# Tuning a nanobody against a bacterial translation initiation factor

A surface that mixes charged side chains, hydrophobic side chains and exposed backbone poses an awkward chemical problem. A binder has to cover the greasy parts without leaving the polar groups beside them stripped of water and unpaired. The site studied here, on a bacterial translation initiation factor, was such a surface, and the binder was a nanobody of 114 residues.

Target sequence, possibly a single domain of the protein: MSLKRLGGGKAVSIVTGLALETDDLKELCRLLKQKCGVGGTVKDFTIEIQGDKRTIIQTELEKKGFRVKLAGG

Starting nanobody: DVQLQESGGGLVQAGGSLRLSCAASGSLDSAGLVGWWRQAPGKEREFVARIMRKRPTKLADSVKGRFTISIDSAENTLALQMNRLKPEDTAVYYCFAQTVEPYWGQGTQVTVSS

Structure prediction before any mutation:
Amino acid sequence: MSLKRLGGGKAVSIVTGLALETDDLKELCRLLKQKCGVGGTVKDFTIEIQGDKRTIIQTELEKKGFRVKLAGG
Amino acid sequence: DVQLQESGGGLVQAGGSLRLSCAASGSLDSAGLVGWWRQAPGKEREFVARIMRKRPTKLADSVKGRFTISIDSAENTLALQMNRLKPEDTAVYYCFAQTVEPYWGQGTQVTVSS
């Protein structure tokens, strides 16, 4: 999981590397948007969540049995 | 790291059944995601089935009602029961497991003759 910084202090949390099919990725994105209280999208097998929500995202993925590797940022 | 080895593939007539097994070196119960994908010659890899923690099992629409996915915790194996097989199910079947990065088996060939 990484963070992409945008101008004006904005950021995007980026989740990659999940071996999920497209509908599963969309469902996970929906859950993450709900838990984080922000917008997000699925693009090219990548989940993008508005803002720096890496801690919340890591917690939710770990509940599902994944271990999150932080990259970049 | 998880090492995965598929078995149970082979040649079967249409309408028949096969049971695929995937032996794992690490605990399948603790993985975030385990499942099966398949690839027919000249086609892209296609989702078949997966087990994900805290979610119902999921099967591709093309195999619902015919295939069942399960984990045998005592044997630490992932199984794919394939019933009412069709020629279009012919493919190499790969098991996978993911906690951090996904690990894939080498695949087992399933051939369904008409």

Every structure below, and every gain, loss or tie in binding, was computed rather than measured. Residues are numbered sequentially along each chain, not by an antibody convention. Each variant carried one substitution in the nanobody and was compared with the current lead, meaning the best design up to that point. The first lead was the starting design, which could not be placed on the target with confidence.

## 1. P102->Y

The P102->Y variant was predicted to perform worse against the target than the starting design. It exchanged a compact, rigid proline in CDR3 for a large aromatic residue. Neither version had a reliable binding pose, so contacts could not explain the decline. Proline stayed.

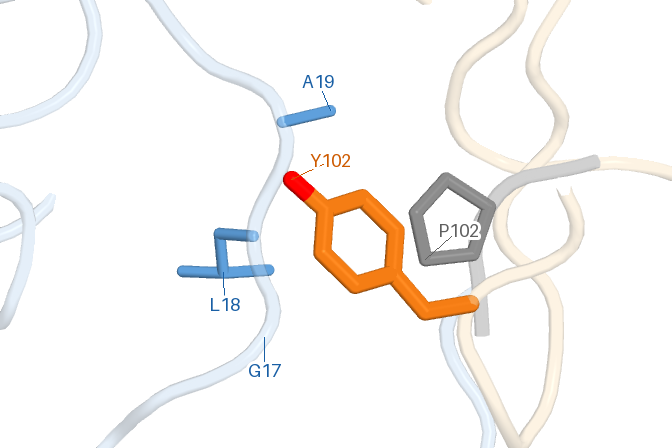
P102->Y near target residues G17, L18 and A19, with the old side chain in gray, the new one in orange and the target's residues in blue. Only one of the repeated predictions is pictured each time, with dashes for its possible hydrogen bonds; the text follows the consensus of the predictions, so the two can differ.

## 2. R53->K

With R53->K, predicted binding stayed about the same. This CDR2 substitution kept the positive charge while replacing a guanidinium group with a smaller amine. The pose remained uncertain with either residue, and the lead was unchanged.

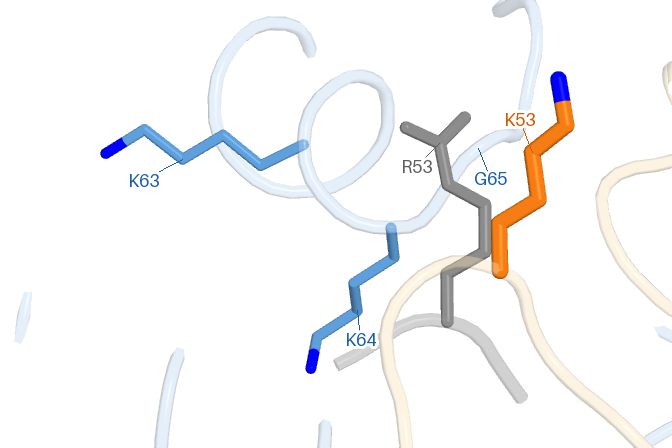
R53->K with target residues K63, K64 and G65.

## 3. Q98->N

Q98->N was computed to be roughly neutral for binding. Shortening this CDR3 amide by one carbon did yield an interpretable pose, in which N98 hydrogen-bonded to the backbone of target G17 and A19 and rested against L18. An amide suits exposed backbone because it can both donate and accept hydrogen bonds. With no overall gain, however, glutamine was retained.

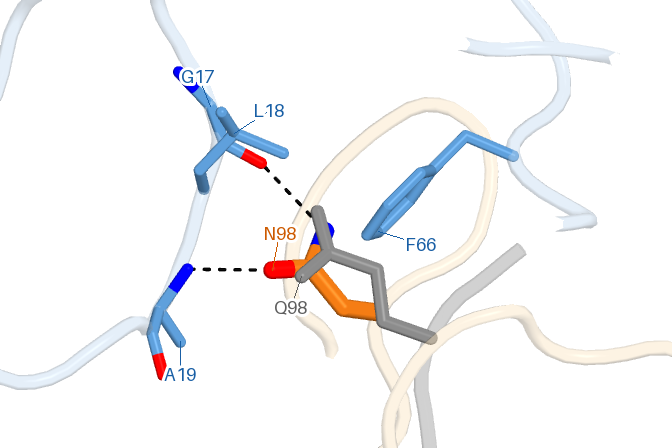
Q98->N with target residues G17, L18, A19 and F66.

## 4. M52->W

The nanobody carrying M52->W outperformed the current lead in predicted binding. With methionine at this CDR2 position, the pose had been uncertain. Tryptophan lay against target L20, D24, K64 and F66 and formed a hydrogen bond to the backbone of K64.

An indole offers a broad nonpolar face together with an NH donor, which probably suited a spot where hydrophobic side chains bordered exposed backbone. This variant became the lead.

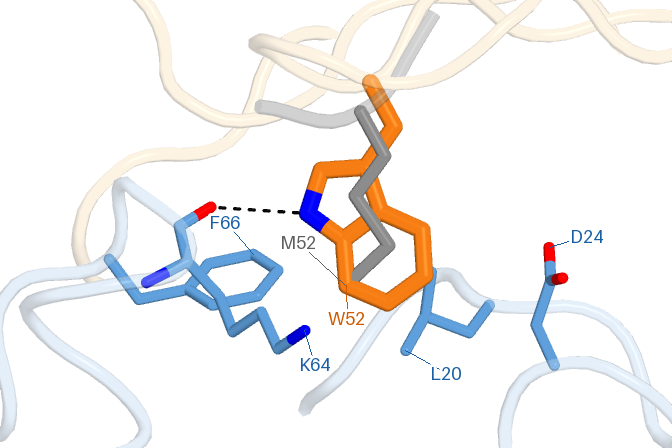
M52->W with target residues L20, D24, K64 and F66.

## 5. P102->A

The affinity of the P102->A variant was estimated to be lower than that of the current lead. Proline and alanine both only grazed target G17 and A19, so the visible differences lay elsewhere. Binder W104 lost its contact with target A19, while binder R55 gained a salt bridge to target E27.

In this background, proline may have helped to position the nearby W104, and the new ion pair apparently did not compensate. The substitution was dropped.

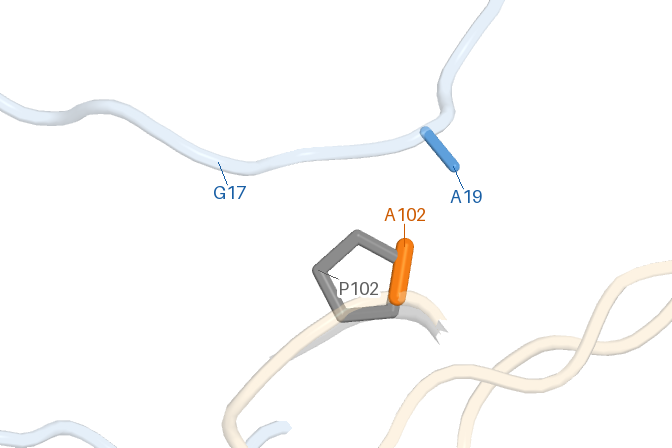
P102->A with target residues G17 and A19.

## 6. R50->L

In the calculations, R50->L appeared to compromise binding severely. The CDR2 arginine had formed a salt bridge with D24, on a target helix. Leucine is shorter and uncharged, and with it the nanobody no longer had a dependable pose. Leaving the aspartate without this partner was the likely cost, and R50 was kept.

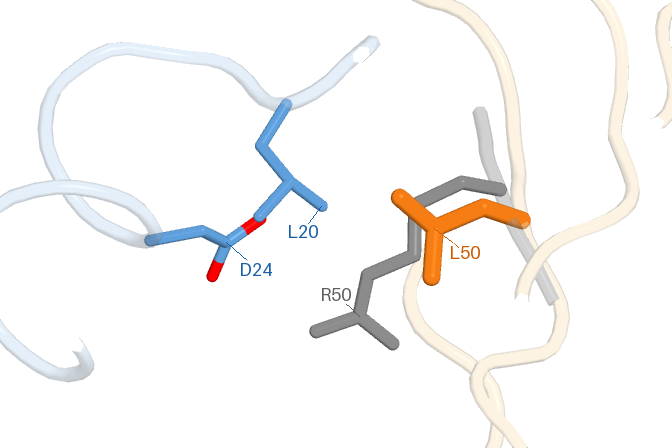
R50->L with target residues L20 and D24.

## 7. Q98->M

Against the target, the Q98->M variant was predicted to perform far worse than the current lead. In that lead, Q98 hydrogen-bonded to the backbone of target G17 and A19 while leaning on L18 and F66. Methionine has similar reach but cannot reproduce the amide's hydrogen bonds, and the pose became uncertain. Filling the space was apparently not enough, so glutamine stayed.

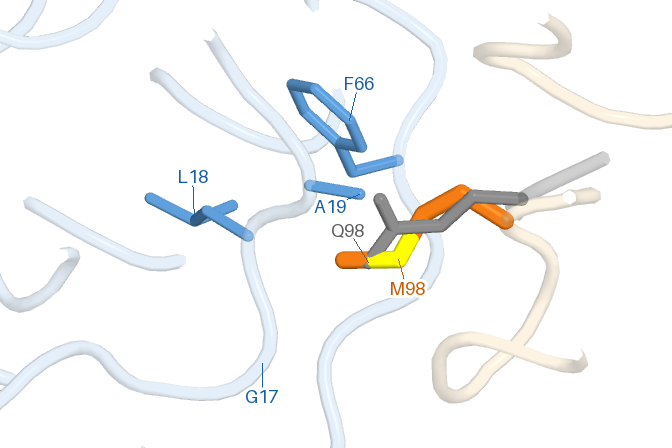
Q98->M with target residues G17, L18, A19 and F66.

## 8. Q98->S

For Q98->S, the prediction was weaker binding, though the drop was smaller than with methionine. The pose was again unreliable. Serine is polar, but its short side chain probably could neither bridge the backbone of target G17 and A19 nor cover L18 and F66. Together with the earlier tie for asparagine, this suggested a preference for an amide. Q98 remained.

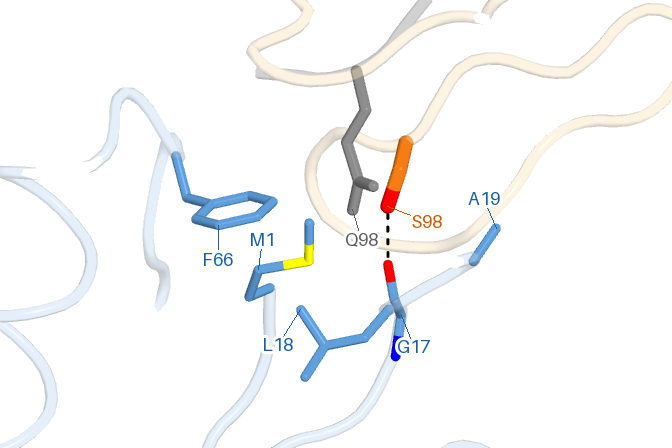
Q98->S with target residues M1, G17, L18, A19 and F66.

## 9. V100->G

V100->G was computed to be favorable for binding. The CDR3 valine had pressed against target R67, whereas glycine only brushed it. Elsewhere, binder R55 gained a salt bridge to target E27, although that pairing had also appeared in the weaker P102->A variant.

Less direct contact thus went with a better result. Removing the branched side chain may have relieved crowding or let the loop adopt a more suitable shape. G100 joined W52 in the lead.

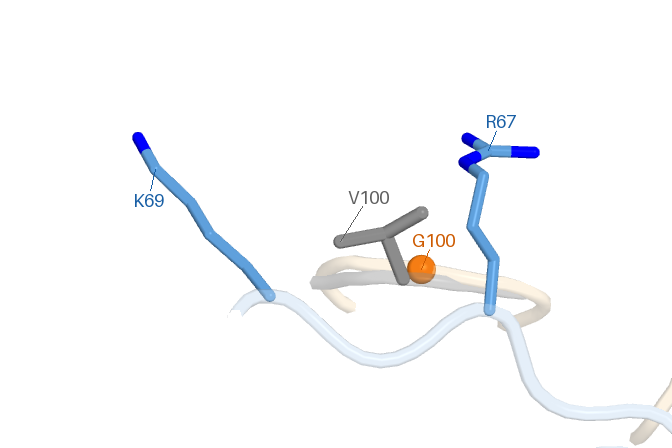
V100->G with target residues R67 and K69.

## 10. K58->Y

The design carrying K58->Y fell far short of the current lead in predicted binding. This CDR2 lysine had formed salt bridges with target E21 and D24, its flexible chain bringing a positive charge to the acidic patch. Tyrosine can donate a hydrogen bond but cannot balance that negative charge, which plausibly explained why the pose could no longer be trusted. K58 was kept.

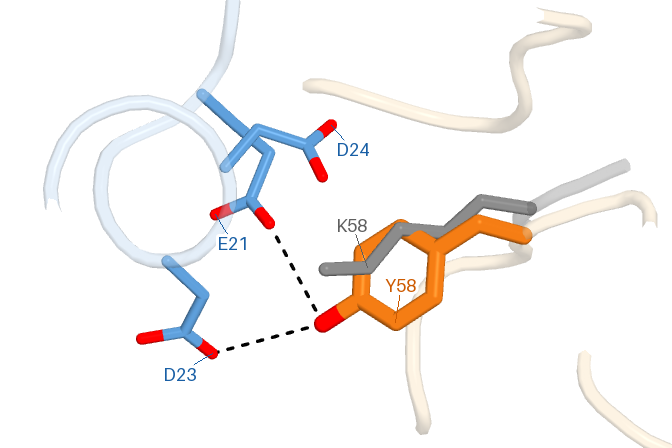
K58->Y with target residues E21, D23 and D24.

## 11. P102->Y

The affinity of P102->Y, now tested alongside W52 and G100, was estimated to be below that of the current lead. Tyrosine made fuller contact with target G17 and A19 than proline had, and binder G100 gained a main-chain hydrogen bond with target M1.

However, binder W104 lost its hold on target A19, as it had with alanine at position 102. The new contacts may have come at the expense of a more useful one. Proline stayed.

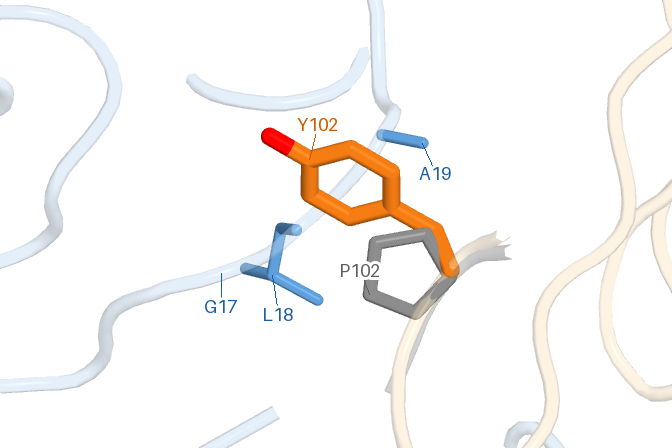
P102->Y with target residues G17, L18 and A19.

## 12. L33->F

According to the models, L33->F sharply impaired binding. The CDR1 leucine had nestled against target A19, L20 and F66, the hydrophobic heart of the site. Phenylalanine is also nonpolar, yet it left the nanobody without a well-defined pose. Its larger, rigid ring probably did not fit the space that leucine had occupied, and L33 was retained.

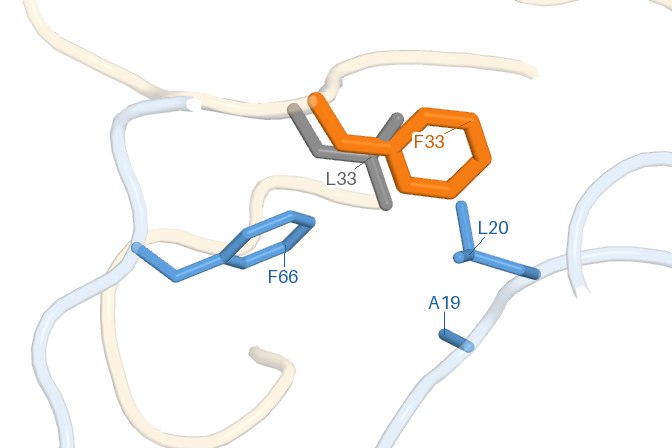
L33->F with target residues A19, L20 and F66.

## 13. G100->F

The G100->F variant was predicted to perform much worse against the target than the current lead. Where glycine had only skimmed target R67, phenylalanine lay against both R67 and K69.

Aromatic rings can pair well with positive side chains, but the added contact did not pay here. Glycine had now beaten both valine and phenylalanine, suggesting that this part of CDR3 needed flexibility or had little room for bulk. G100 remained.

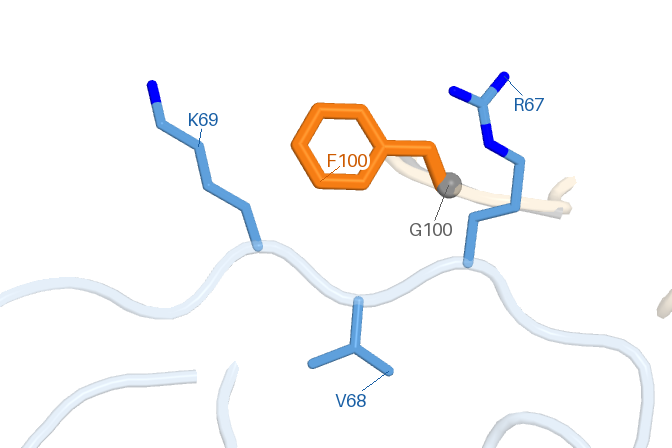
G100->F with target residues R67, V68 and K69.

## 14. L33->E

With L33->E, modelled binding was far weaker. Leucine's contacts with target A19, L20 and F66 gave way to an uncertain pose. Burying a carboxylate among those residues would remove its water without supplying a countercharge. Along with the phenylalanine result, this implied that the position depended on both shape and hydrophobicity, and leucine stayed.

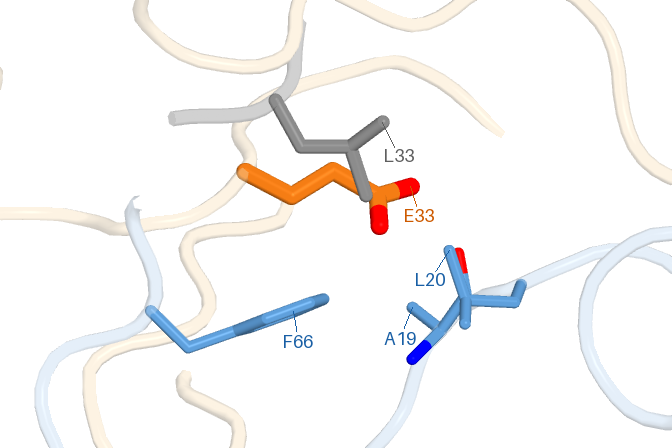
L33->E with target residues A19, L20 and F66.

## 15. R50->M

R50->M was computed to be strongly unfavorable for binding. Methionine found nonpolar contact with target L20, but the salt bridge to D24 was gone. Binder W52 also lost contact with target D24, and binder R55 lost its ion pair with target E27. A main-chain hydrogen bond between binder G100 and target M1 appeared but did not rescue the variant.

Both uncharged replacements had now fared badly, pointing to arginine's charge as the important feature. R50 was kept.

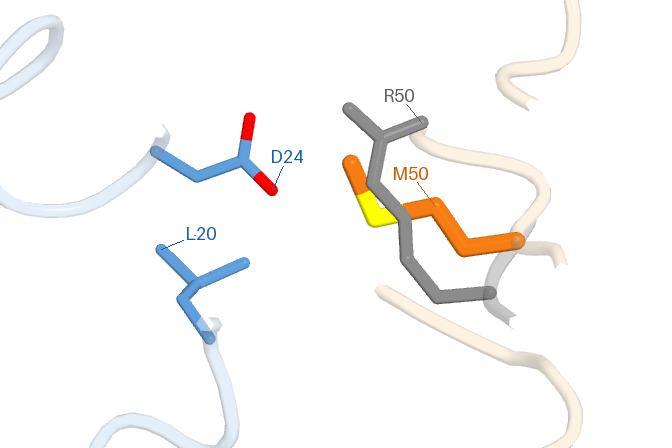
R50->M with target residues L20 and D24.

## 16. G32->A

The nanobody carrying G32->A surpassed the current lead in predicted binding. The CDR1 glycine had made only glancing contact with target G65, whereas alanine settled against both G65 and F66. Over in CDR3, binder G100 gained a main-chain hydrogen bond with target M1, and binder E101 also hydrogen-bonded to the M1 backbone.

The added methyl group probably filled a small gap beside binder L33 and may have steadied the loop. The G100 bond had also appeared in weaker variants, so it was unlikely to be the whole explanation. A32 was carried forward.

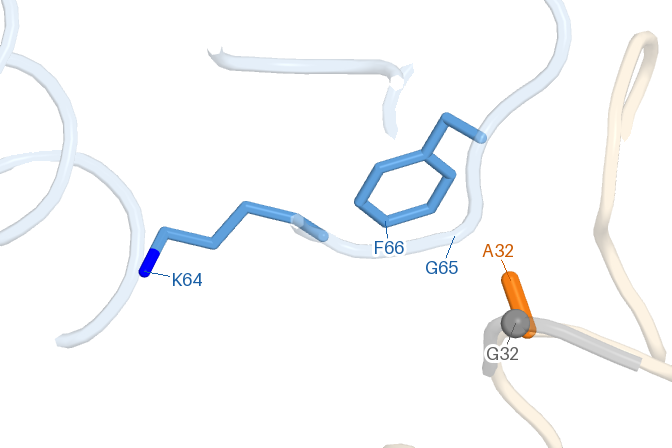
G32->A with target residues K64, G65 and F66.

## 17. P102->A

Tested in the design containing A32, W52 and G100, P102->A had an estimated affinity close to that of the current lead. Either residue made only faint contact with target G17 and A19. This time, binder W104 did not lose its contact with target A19, which may explain why the earlier penalty did not recur. The effect of a substitution evidently depended on its background. With no gain, proline was retained.

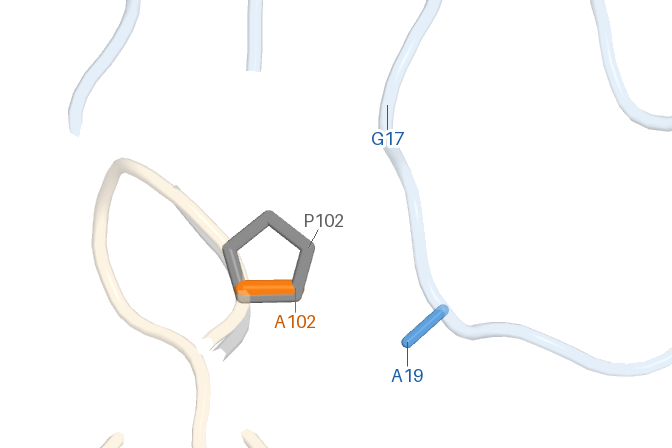
P102->A with target residues G17 and A19.

## The final design

The best design overall was G32->A/M52->W/V100->G. It was predicted to bind far better than the starting nanobody, and its interface was modelled with confidence.

Final sequence: DVQLQESGGGLVQAGGSLRLSCAASGSLDSAALVGWWRQAPGKEREFVARIWRKRPTKLADSVKGRFTISIDSAENTLALQMNRLKPEDTAVYYCFAQTGEPYWGQGTQVTVSS

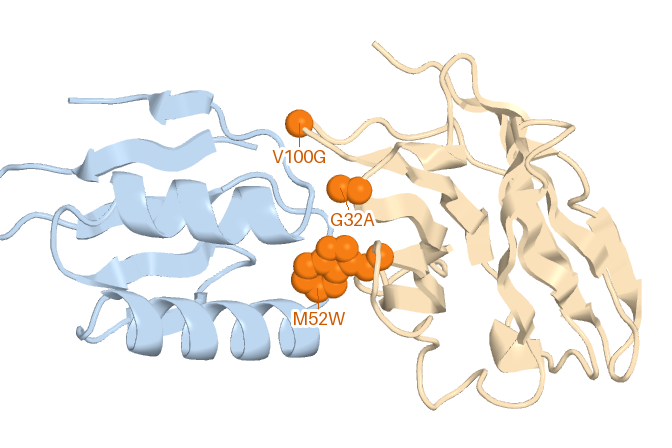
The whole final complex, with the target in pale blue, the binder in pale orange and the side chains that differ from the start as orange spheres.

## What this target wants from a binder

The predictions favored closely fitted nonpolar side chains over target A19, L20 and F66. In the binder, that meant leucine at 33, a small alanine at 32 beside target G65 and F66, and tryptophan at 52, which also bonded to the target K64 backbone. Binder F96 and W104 covered target A19, while framework residues W37 and F47 lay against target E21, with W37 also reaching F45. Those supporting positions were never varied.

At the acidic patch, the predictions favored positive charge, with binder R50 paired to target D24 and binder K58 to both E21 and D24. Binder R55 was less clearly useful, since it ended up beside the like-charged target K64.

Along the target's exposed backbone, they favored an amide at binder position 98, facing G17 and A19, and glycine at 100. In the final model, binder T99 made a main-chain hydrogen bond with target R67, and binder G100 and E101 engaged the backbone of target M1.

The predictions argued against removing the binder's charge at 50 or 58, giving up the amide at 98, placing an aromatic ring or an acid at 33, and adding bulk at 100 or 102. At those last two positions, touching more of the target went with weaker predicted binding.